A binder to this site on a glutaredoxin family protein from a Chloroflexota bacterium has a mixed surface to contend with: exposed leucines and isoleucines lie among glutamates and arginines, next to a cysteine-bearing loop. Covering the greasy groups also takes water away from their charged neighbours. All the structures and binding effects here were computed, and none was measured.

Target sequence: MPHEVVLYVAEGCGLCADASRALAALRSAHPFTLTEVDIHTDPELERRYLIEIPVVVVDGLEVARGAIDFLAVRAALGV

Starting antibody Fv: VH: EVKLVESGGDLVKPGGSLKLSCAASGFTFSDYLMSWVRQTPDKRLEWVATIYFDGGRKYYPDSVKGRFTISRDNAKNTLYLQIDSLKSEDTAIYFCARLHSSPDKIYWGQGTSVTVSS VL: DIVMTQSPATLSVTPGDRVSLSCRASQTIEDNLHWYQQKSHESPRLLIKFASQLQSGIPSRFSGSGSGSDFTLSINSVEPEDVGVYYCQNGYALSFTFGGGTKLEIK

Here is the predicted structure of the unmutated complex.
Amino acid sequence: MPHEVVLYVAEGCGLCADASRALAALRSAHPFTLTEVDIHTDPELERRYLIEIPVVVVDGLEVARGAIDFLAVRAALGV
Amino acid sequence: EVKLVESGGDLVKPGGSLKLSCAASGFTFSDYLMSWVRQTPDKRLEWVATIYFDGGRKYYPDSVKGRFTISRDNAKNTLYLQIDSLKSEDTAIYFCARLHSSPDKIYWGQGTSVTVSS
Amino acid sequence: DIVMTQSPATLSVTPGDRVSLSCRASQTIEDNLHWYQQKSHESPRLLIKFASQLQSGIPSRFSGSGSGSDFTLSINSVEPEDVGVYYCQNGYALSFTFGGGTKLEIK
């Protein structure tokens, strides 16, 4: 059963673009589902995450935010 | 080391305009939300503007909306605050701040003084 | 905008006194309430984050409590160096509003 990864992002966020590219590259080597969610579509997401995005959630658990530590992401994915 | 240096504060007359600057160094400027906060002579701290990473979204309290414009030039690592239709209540020290979700990681400049006097 | 109301405006105390400073938000902000101390001609110093978490390097005589819309900063034994203005700050959403401050003075 593949892991479910959600990346919370917003337009104009350079760290978000970096995280998106890194997750896409990781996904090409290791199967998982990836959903990108724009936090500005939901006021509760905006309140929760805006100050420090992107946010990576793996299987419902936040594992990293801001300048993403991809060692933490890999550990959560078991890769 | 994170460094924020404000400039452009001055003595101005009511109804005038002023543009403040904040030079940023020691971090990737375009990765952060930036804010202006002012301290009035009675020592009150007031948030006055926040700007998005790319300069697209801007947020203001009602007290300054329509008169204050925050902007940024990410190529020059500089934050700006344009203050129009100056009022005596705009007299304050204006601080530049680099925002973070944890308040202990917010960095502040040293401030620039604006005085509005007829 | 979320309005932050601090009381009292001024506290005049004797060293050794236990004091409490009140902060009320106009709507719930959960635990997104931070306390700062500002001494003359200095940048604000963070004391308490998220209502009750003591910032590293801050003396243990400072403590914070409350949630929702009513918050308290306590100093269990005031020292002369505690003179200054204390601000609560709403960290909920982008507005980052501050209270009006409580001035702490020594008699």

H: and L: mark the binder's heavy and light chains, and unprefixed residues belong to the target. Numbering is sequential along each chain. At the start, H:Tyr52 and H:Phe53 covered His40 and the Cys13 loop, CDR-H3 met Ile51 and Glu52, and the light chain reached Arg47, Leu50 and Ile51.

The first design carried H:D31K/H:F53W and was, by the model's reckoning, a far weaker binder than the parent sequence. H:Asp31 had rested on Leu15, and H:Phe53 on Cys13 and Ile53. The variant could not be placed reliably, so its contacts offered no explanation. The larger indole may have crowded the loop, but the lysine could also have been responsible.

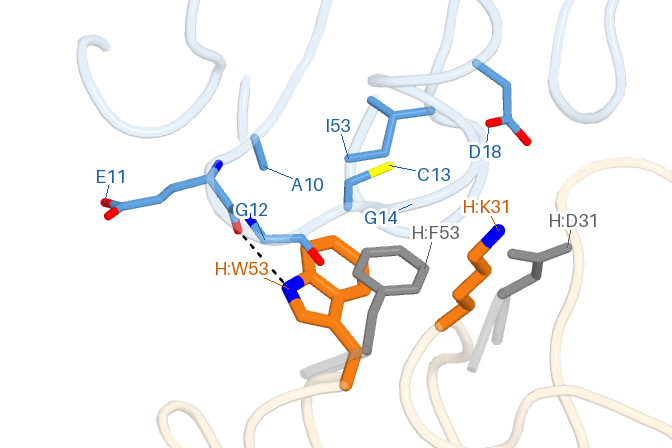
H:F53W and H:D31K near Cys13, Gly14, Asp18 and Ile53, with old side chains in gray, new ones in orange and target residues in blue. Each close-up shows one of several predicted models, with close polar atoms joined by dashes; the text goes by what most predictions agree on, which may be fewer bonds.

Per the model, H:S102G/L:N32K probably boosted affinity. Neither original residue had a lasting contact. H:Gly102 only grazed Ile51, whereas L:Lys32 formed salt bridges with Glu52 and Glu62. The pose shifted: H:His100 and H:Ser101 gave up their hydrogen bonds to Glu52, L:Glu30 left Arg47, and H:His100 found Ile51 and the Ile53 backbone. Pairing a cation with neighbouring carboxylates is a plausible source of the gain, though the edits were not separated. This became the parent sequence.

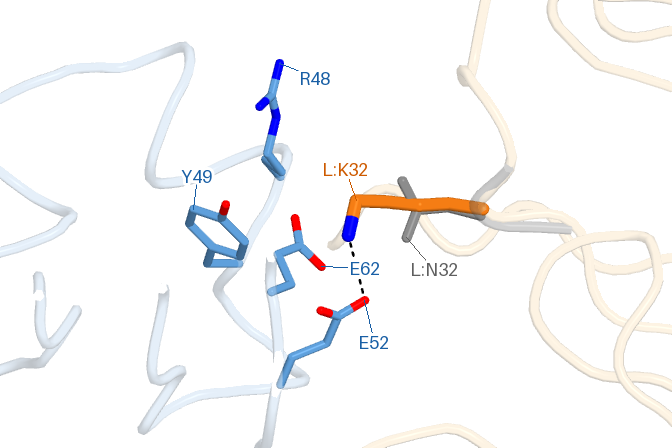
L:N32K near Arg48, Glu52 and Glu62, with the old binder superimposed on the new pose.

Compared with that parent sequence, H:Y32H/L:Y92A ranked lower for predicted binding. L:Tyr92 had lain against Arg47 and Arg48, which alanine hardly reached, and histidine lost the faint contact H:Tyr32 had with Leu15. Aromatic rings pack well along arginine side chains, so removing one may have been costly.

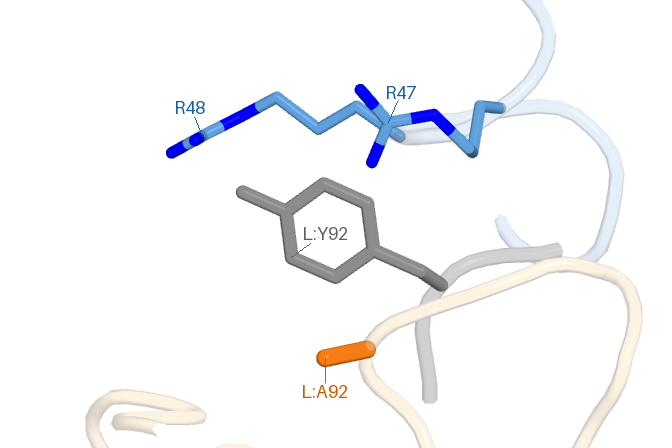
L:Y92A beside Arg47 and Arg48.

Introducing H:S101G alone increased predicted affinity. Serine and glycine made the same backbone-to-backbone hydrogen bond with Ile51, and L:Tyr92 even lost its packing on Arg48, so the contacts did not account for the gain. My inference is that the loop sits so close to the target that it fits best without a side chain here. The glycine joined the parent sequence.

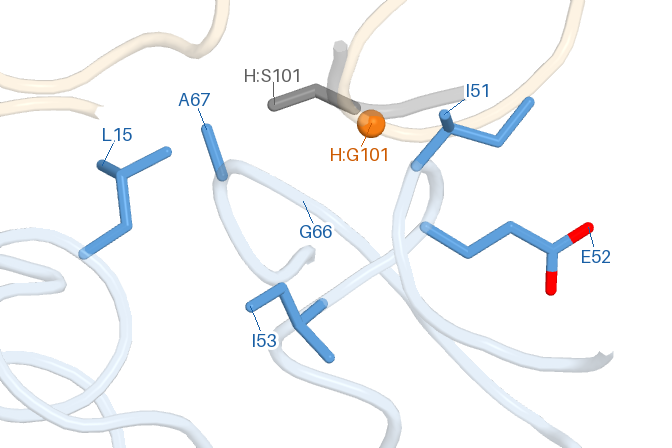
H:S101G among Leu15, Ile51, Glu52 and Ile53.

What H:Y52L/H:R57S did to modelled binding was weaken it severely. H:Tyr52 had packed on Ala10, His40 and Leu50 and hydrogen-bonded to His40, which H:Arg57 also touched. Leucine kept only Leu50, and serine reached nothing consistently. Leaving His40 without either partner probably outweighed the contacts gained elsewhere.

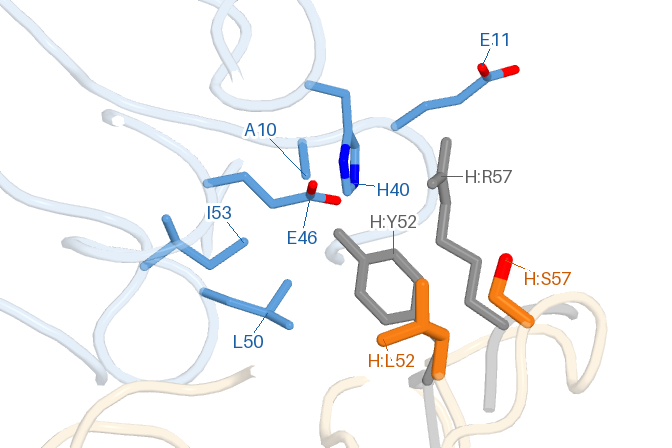
H:Y52L and H:R57S near Ala10, His40, Glu46 and Leu50.

With H:D31T/L:F50Y, predicted affinity appeared lower than that of the parent sequence. Threonine removed a negative charge near Asp18 but only brushed Gly14 and Leu15, where aspartate had packed on Leu15. L:Tyr50 kept the phenylalanine's contact with Arg65 and added hydrogen bonds to Glu52 and Arg65. New hydrogen bonds need not pay off when the same groups were already well served by water.

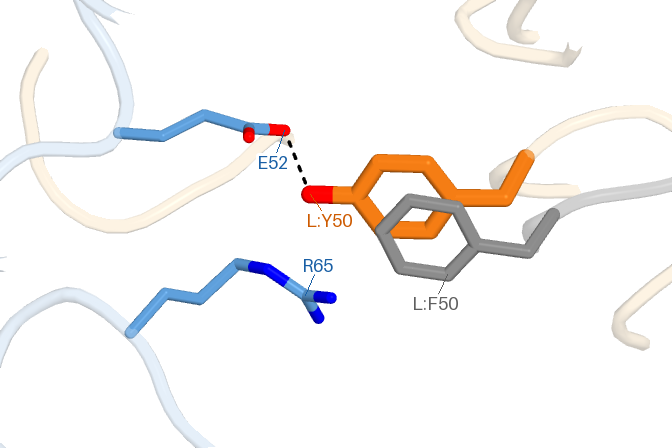
L:F50Y beside Glu52 and Arg65.

The H:F53L/H:G101S design was, by the model's estimate, a much weaker binder. Phenylalanine had spanned Gly12, Cys13 and Ile53, while leucine covered only Cys13. The restored serine lacked the backbone bond to Ile51, which passed to H:Gly102, and CDR-H1 came off Leu15. Serine had already fared worse than glycine here, and the loss of the ring may have added to the damage.

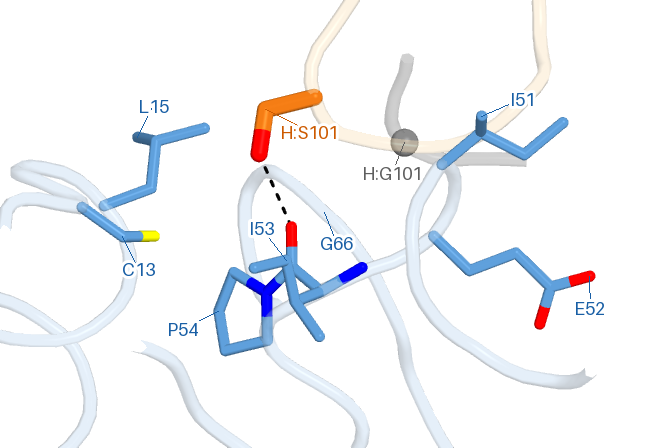
H:G101S near Leu15, Ile51, Ile53 and Gly66.

According to the model, H:G101R/L:F50Y probably lowered affinity sharply. Arginine traded the Ile51 backbone bond for packing on Leu15 and a bond to the Ile53 backbone, while H:Asp31 and H:Tyr32 lost Leu15. L:Tyr50 again bonded to Glu52. The long side chain may have displaced CDR-H1, although the tyrosine's share is unknown.

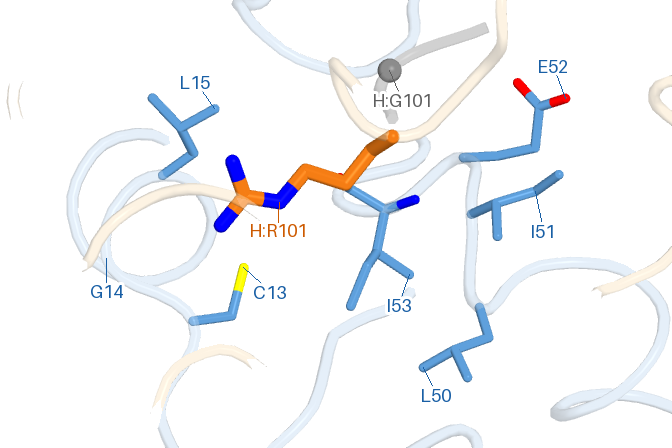
H:G101R near Leu15, Ile51 and Ile53.

Set against the parent sequence, H:Y32F/L:L94P ranked about equally for predicted binding and was not kept. Phenylalanine packed on Leu15 as tyrosine had, suggesting that the hydroxyl was dispensable. Proline dropped the contact of L:Leu94 with Leu50 at no evident net cost, perhaps because the heavy chain also covered that leucine.

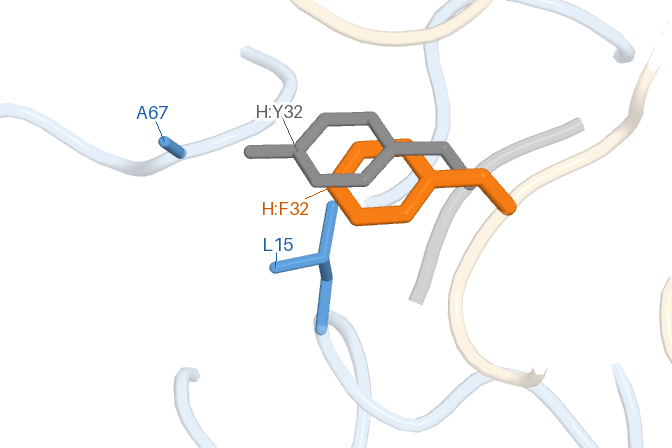
H:Y32F beside Leu15 and Ala67.

Putting H:D31E/L:F96R into the binder decreased its predicted affinity. Glutamate moved from Leu15 to Gly14, gaining a backbone hydrogen bond. Arginine still packed on Ile51 as L:Phe96 had, but placed a charge against a hydrocarbon side chain. L:Lys32 also lost its salt bridges to Glu52 and Glu62, another possible cause of the decline.

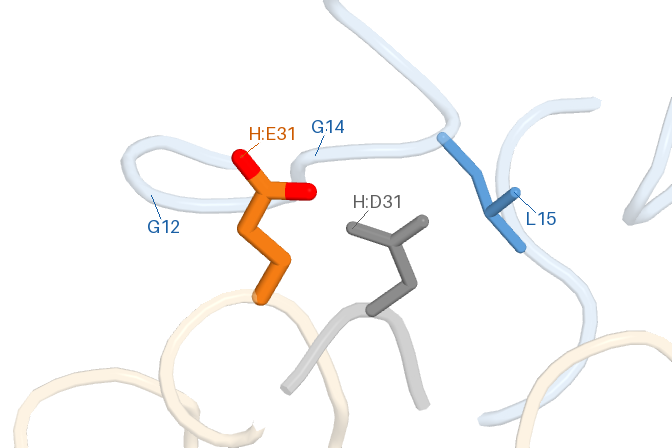
H:D31E near Gly12, Gly14 and Leu15.

The effect of H:D31N/H:G102H on computed binding was to strengthen it. Asparagine, close to aspartate in shape, kept Leu15, added Gly14 and removed the like-charge pairing with Asp18. Histidine packed on Arg65, which glycine had scarcely reached. Elsewhere, H:Tyr52 bonded to the Glu11 backbone and L:Ala93 met Arg47. Relieved repulsion and added packing could both have helped, and both edits entered the parent sequence.

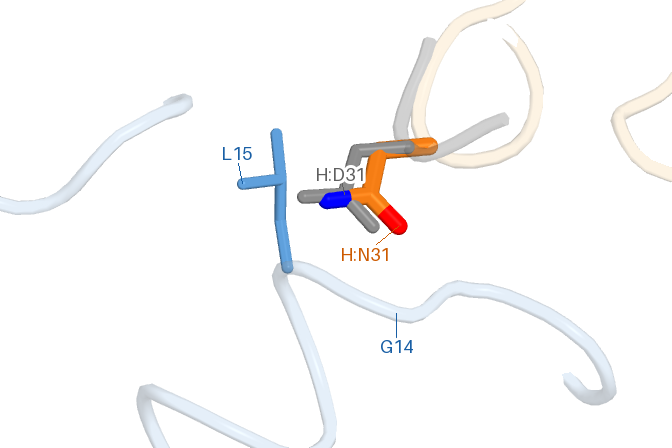
H:D31N beside Gly14 and Leu15.

For H:L33A/H:H102L, predicted affinity seemed far below that of the new parent sequence. H:Leu33 had packed on Leu50 and H:His102 on Arg65, and no trustworthy pose remained. Alanine may have left a gap over Leu50, or leucine may have suited Arg65 less well than a flat, polar ring.

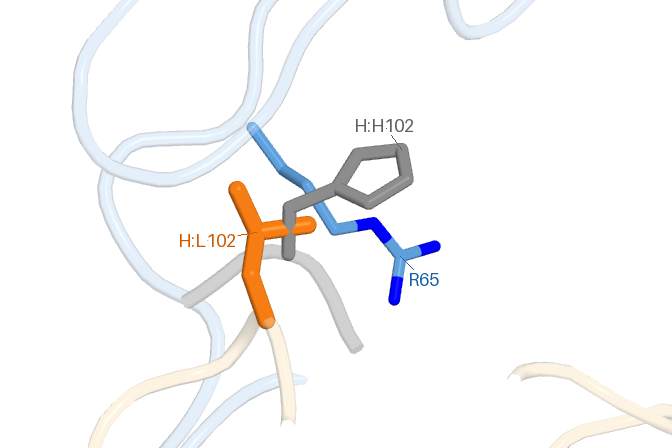
H:H102L beside Arg65.

H:G101I on its own gave, as the model judged it, a far weaker binder. Glycine had bonded to the Ile51 backbone, whereas isoleucine yielded no dependable complex. Together with the serine and arginine variants, this suggested that there is little room here, whatever the side chain's polarity.

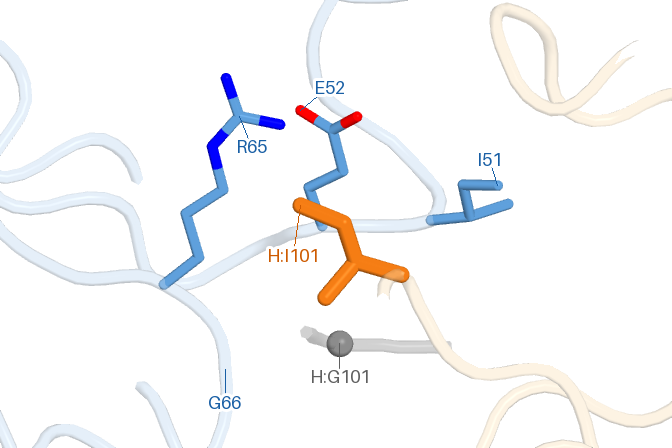
H:G101I near Ile51, Glu52, Arg65 and Gly66.

In the model, H:K105E probably did little to alter affinity. Lysine had no persistent contact, while glutamate packed on Gly66 and Ala67 and bonded to the Ala67 backbone. L:Ala93 lost Arg47. The new contacts brought no evident net benefit, so the parent sequence kept its lysine.

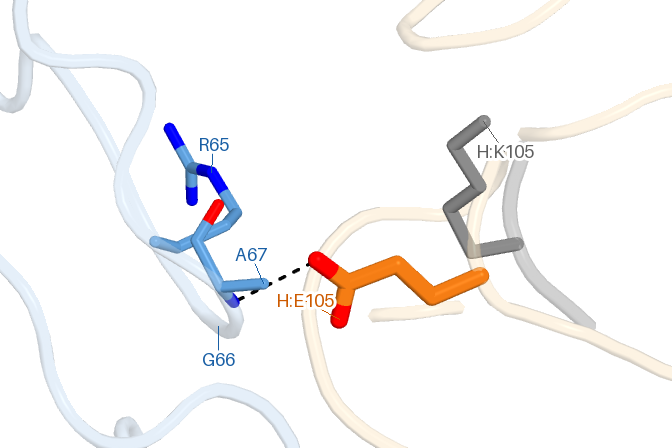
H:K105E near Arg65, Gly66 and Ala67.

Next to the parent sequence, H:L99E/L:E30D ranked far lower for predicted binding. L:Asp30 preserved the glutamate's salt bridge with Arg48. H:Leu99 had only skimmed Ile51, and its replacement made no lasting contact, yet H:Asn31 lost Gly14, H:Tyr32 lost Leu15 and H:Tyr52 lost its Glu11 bond. A carboxylate at the base of CDR-H3 may have disturbed the surrounding loops, though these contacts could not settle it.

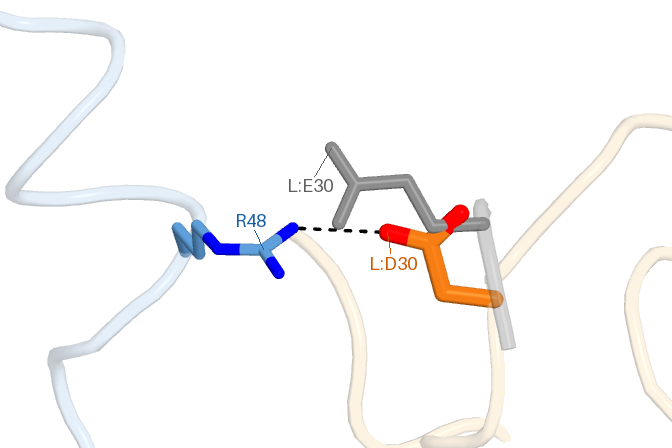
L:E30D beside Arg48.

Bringing in H:Y32L/L:F96V greatly decreased modelled affinity. H:Leu32 still packed on Leu15, but valine fell short of the contact L:Phe96 had made with Ile51. H:Asn31 also lost Leu15, and H:His102 lost Arg65. Replacing both rings with smaller aliphatic groups probably loosened the fit.

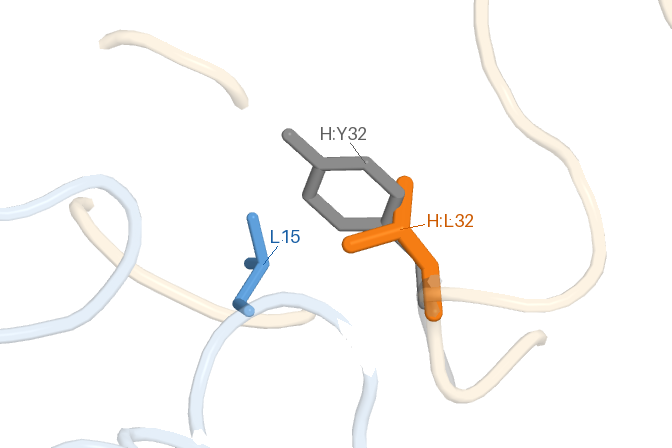
H:Y32L beside Leu15.

What H:L33R alone did to predicted binding was weaken it drastically. Leucine had packed on Leu50, and with arginine the model found no convincing pose. A long, charged side chain presumably could not be accommodated against this hydrophobic patch.

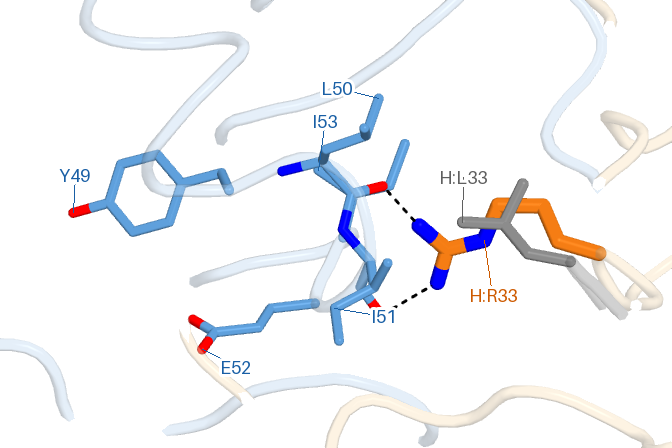
H:L33R near Tyr49, Leu50 and Ile51.

The best design overall was therefore the one produced by H:D31N/H:G102H. Relative to the start it carried H:D31N/H:S101G/H:S102H/L:N32K, and it ranked far higher for predicted binding, with a confidently modelled interface.

Final sequence: VH: EVKLVESGGDLVKPGGSLKLSCAASGFTFSNYLMSWVRQTPDKRLEWVATIYFDGGRKYYPDSVKGRFTISRDNAKNTLYLQIDSLKSEDTAIYFCARLHGHPDKIYWGQGTSVTVSS VL: DIVMTQSPATLSVTPGDRVSLSCRASQTIEDKLHWYQQKSHESPRLLIKFASQLQSGIPSRFSGSGSGSDFTLSINSVEPEDVGVYYCQNGYALSFTFGGGTKLEIK

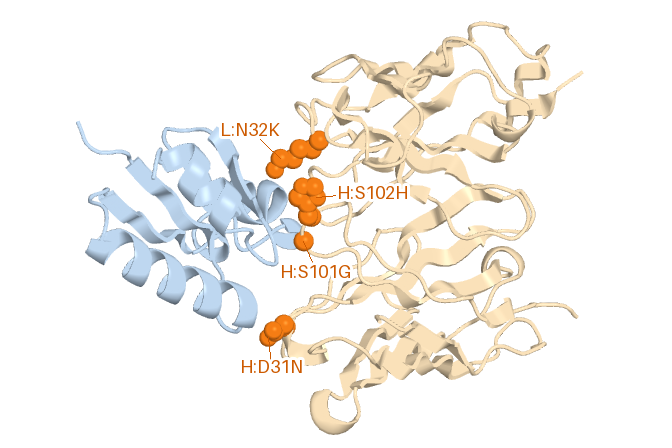
The whole final complex, with the target in pale blue, the binder in pale orange and side chains that differ from the start as orange spheres.

The predictions favored a close, uncharged fit over Leu50 and Ile51. The clearest evidence came from single edits, which supported glycine at H:101, bonding to the Ile51 backbone, and leucine over arginine at H:33. Paired edits pointed, less certainly, to keeping aromatic rings at H:Tyr52 against His40, H:Phe53 on the Cys13 loop and L:Phe96 on Ile51, with tyrosine or phenylalanine at H:32 against Leu15.

Around that core, the favored designs had L:Lys32 pairing with Glu52 and Glu62, neutral H:Asn31 beside Gly14 and Leu15, and H:His102 on Arg65. They retained H:Arg57 near His40 and Glu46, and L:Tyr92, which ended up bonded to Glu44. The predictions argued against any of the tested side chains at H:101, against shrinking the interface aromatics, and against adding charge beside Leu50 or Ile51. Extra hydrogen bonds, as from L:Tyr50 or H:Glu105, were no guarantee of better predicted binding.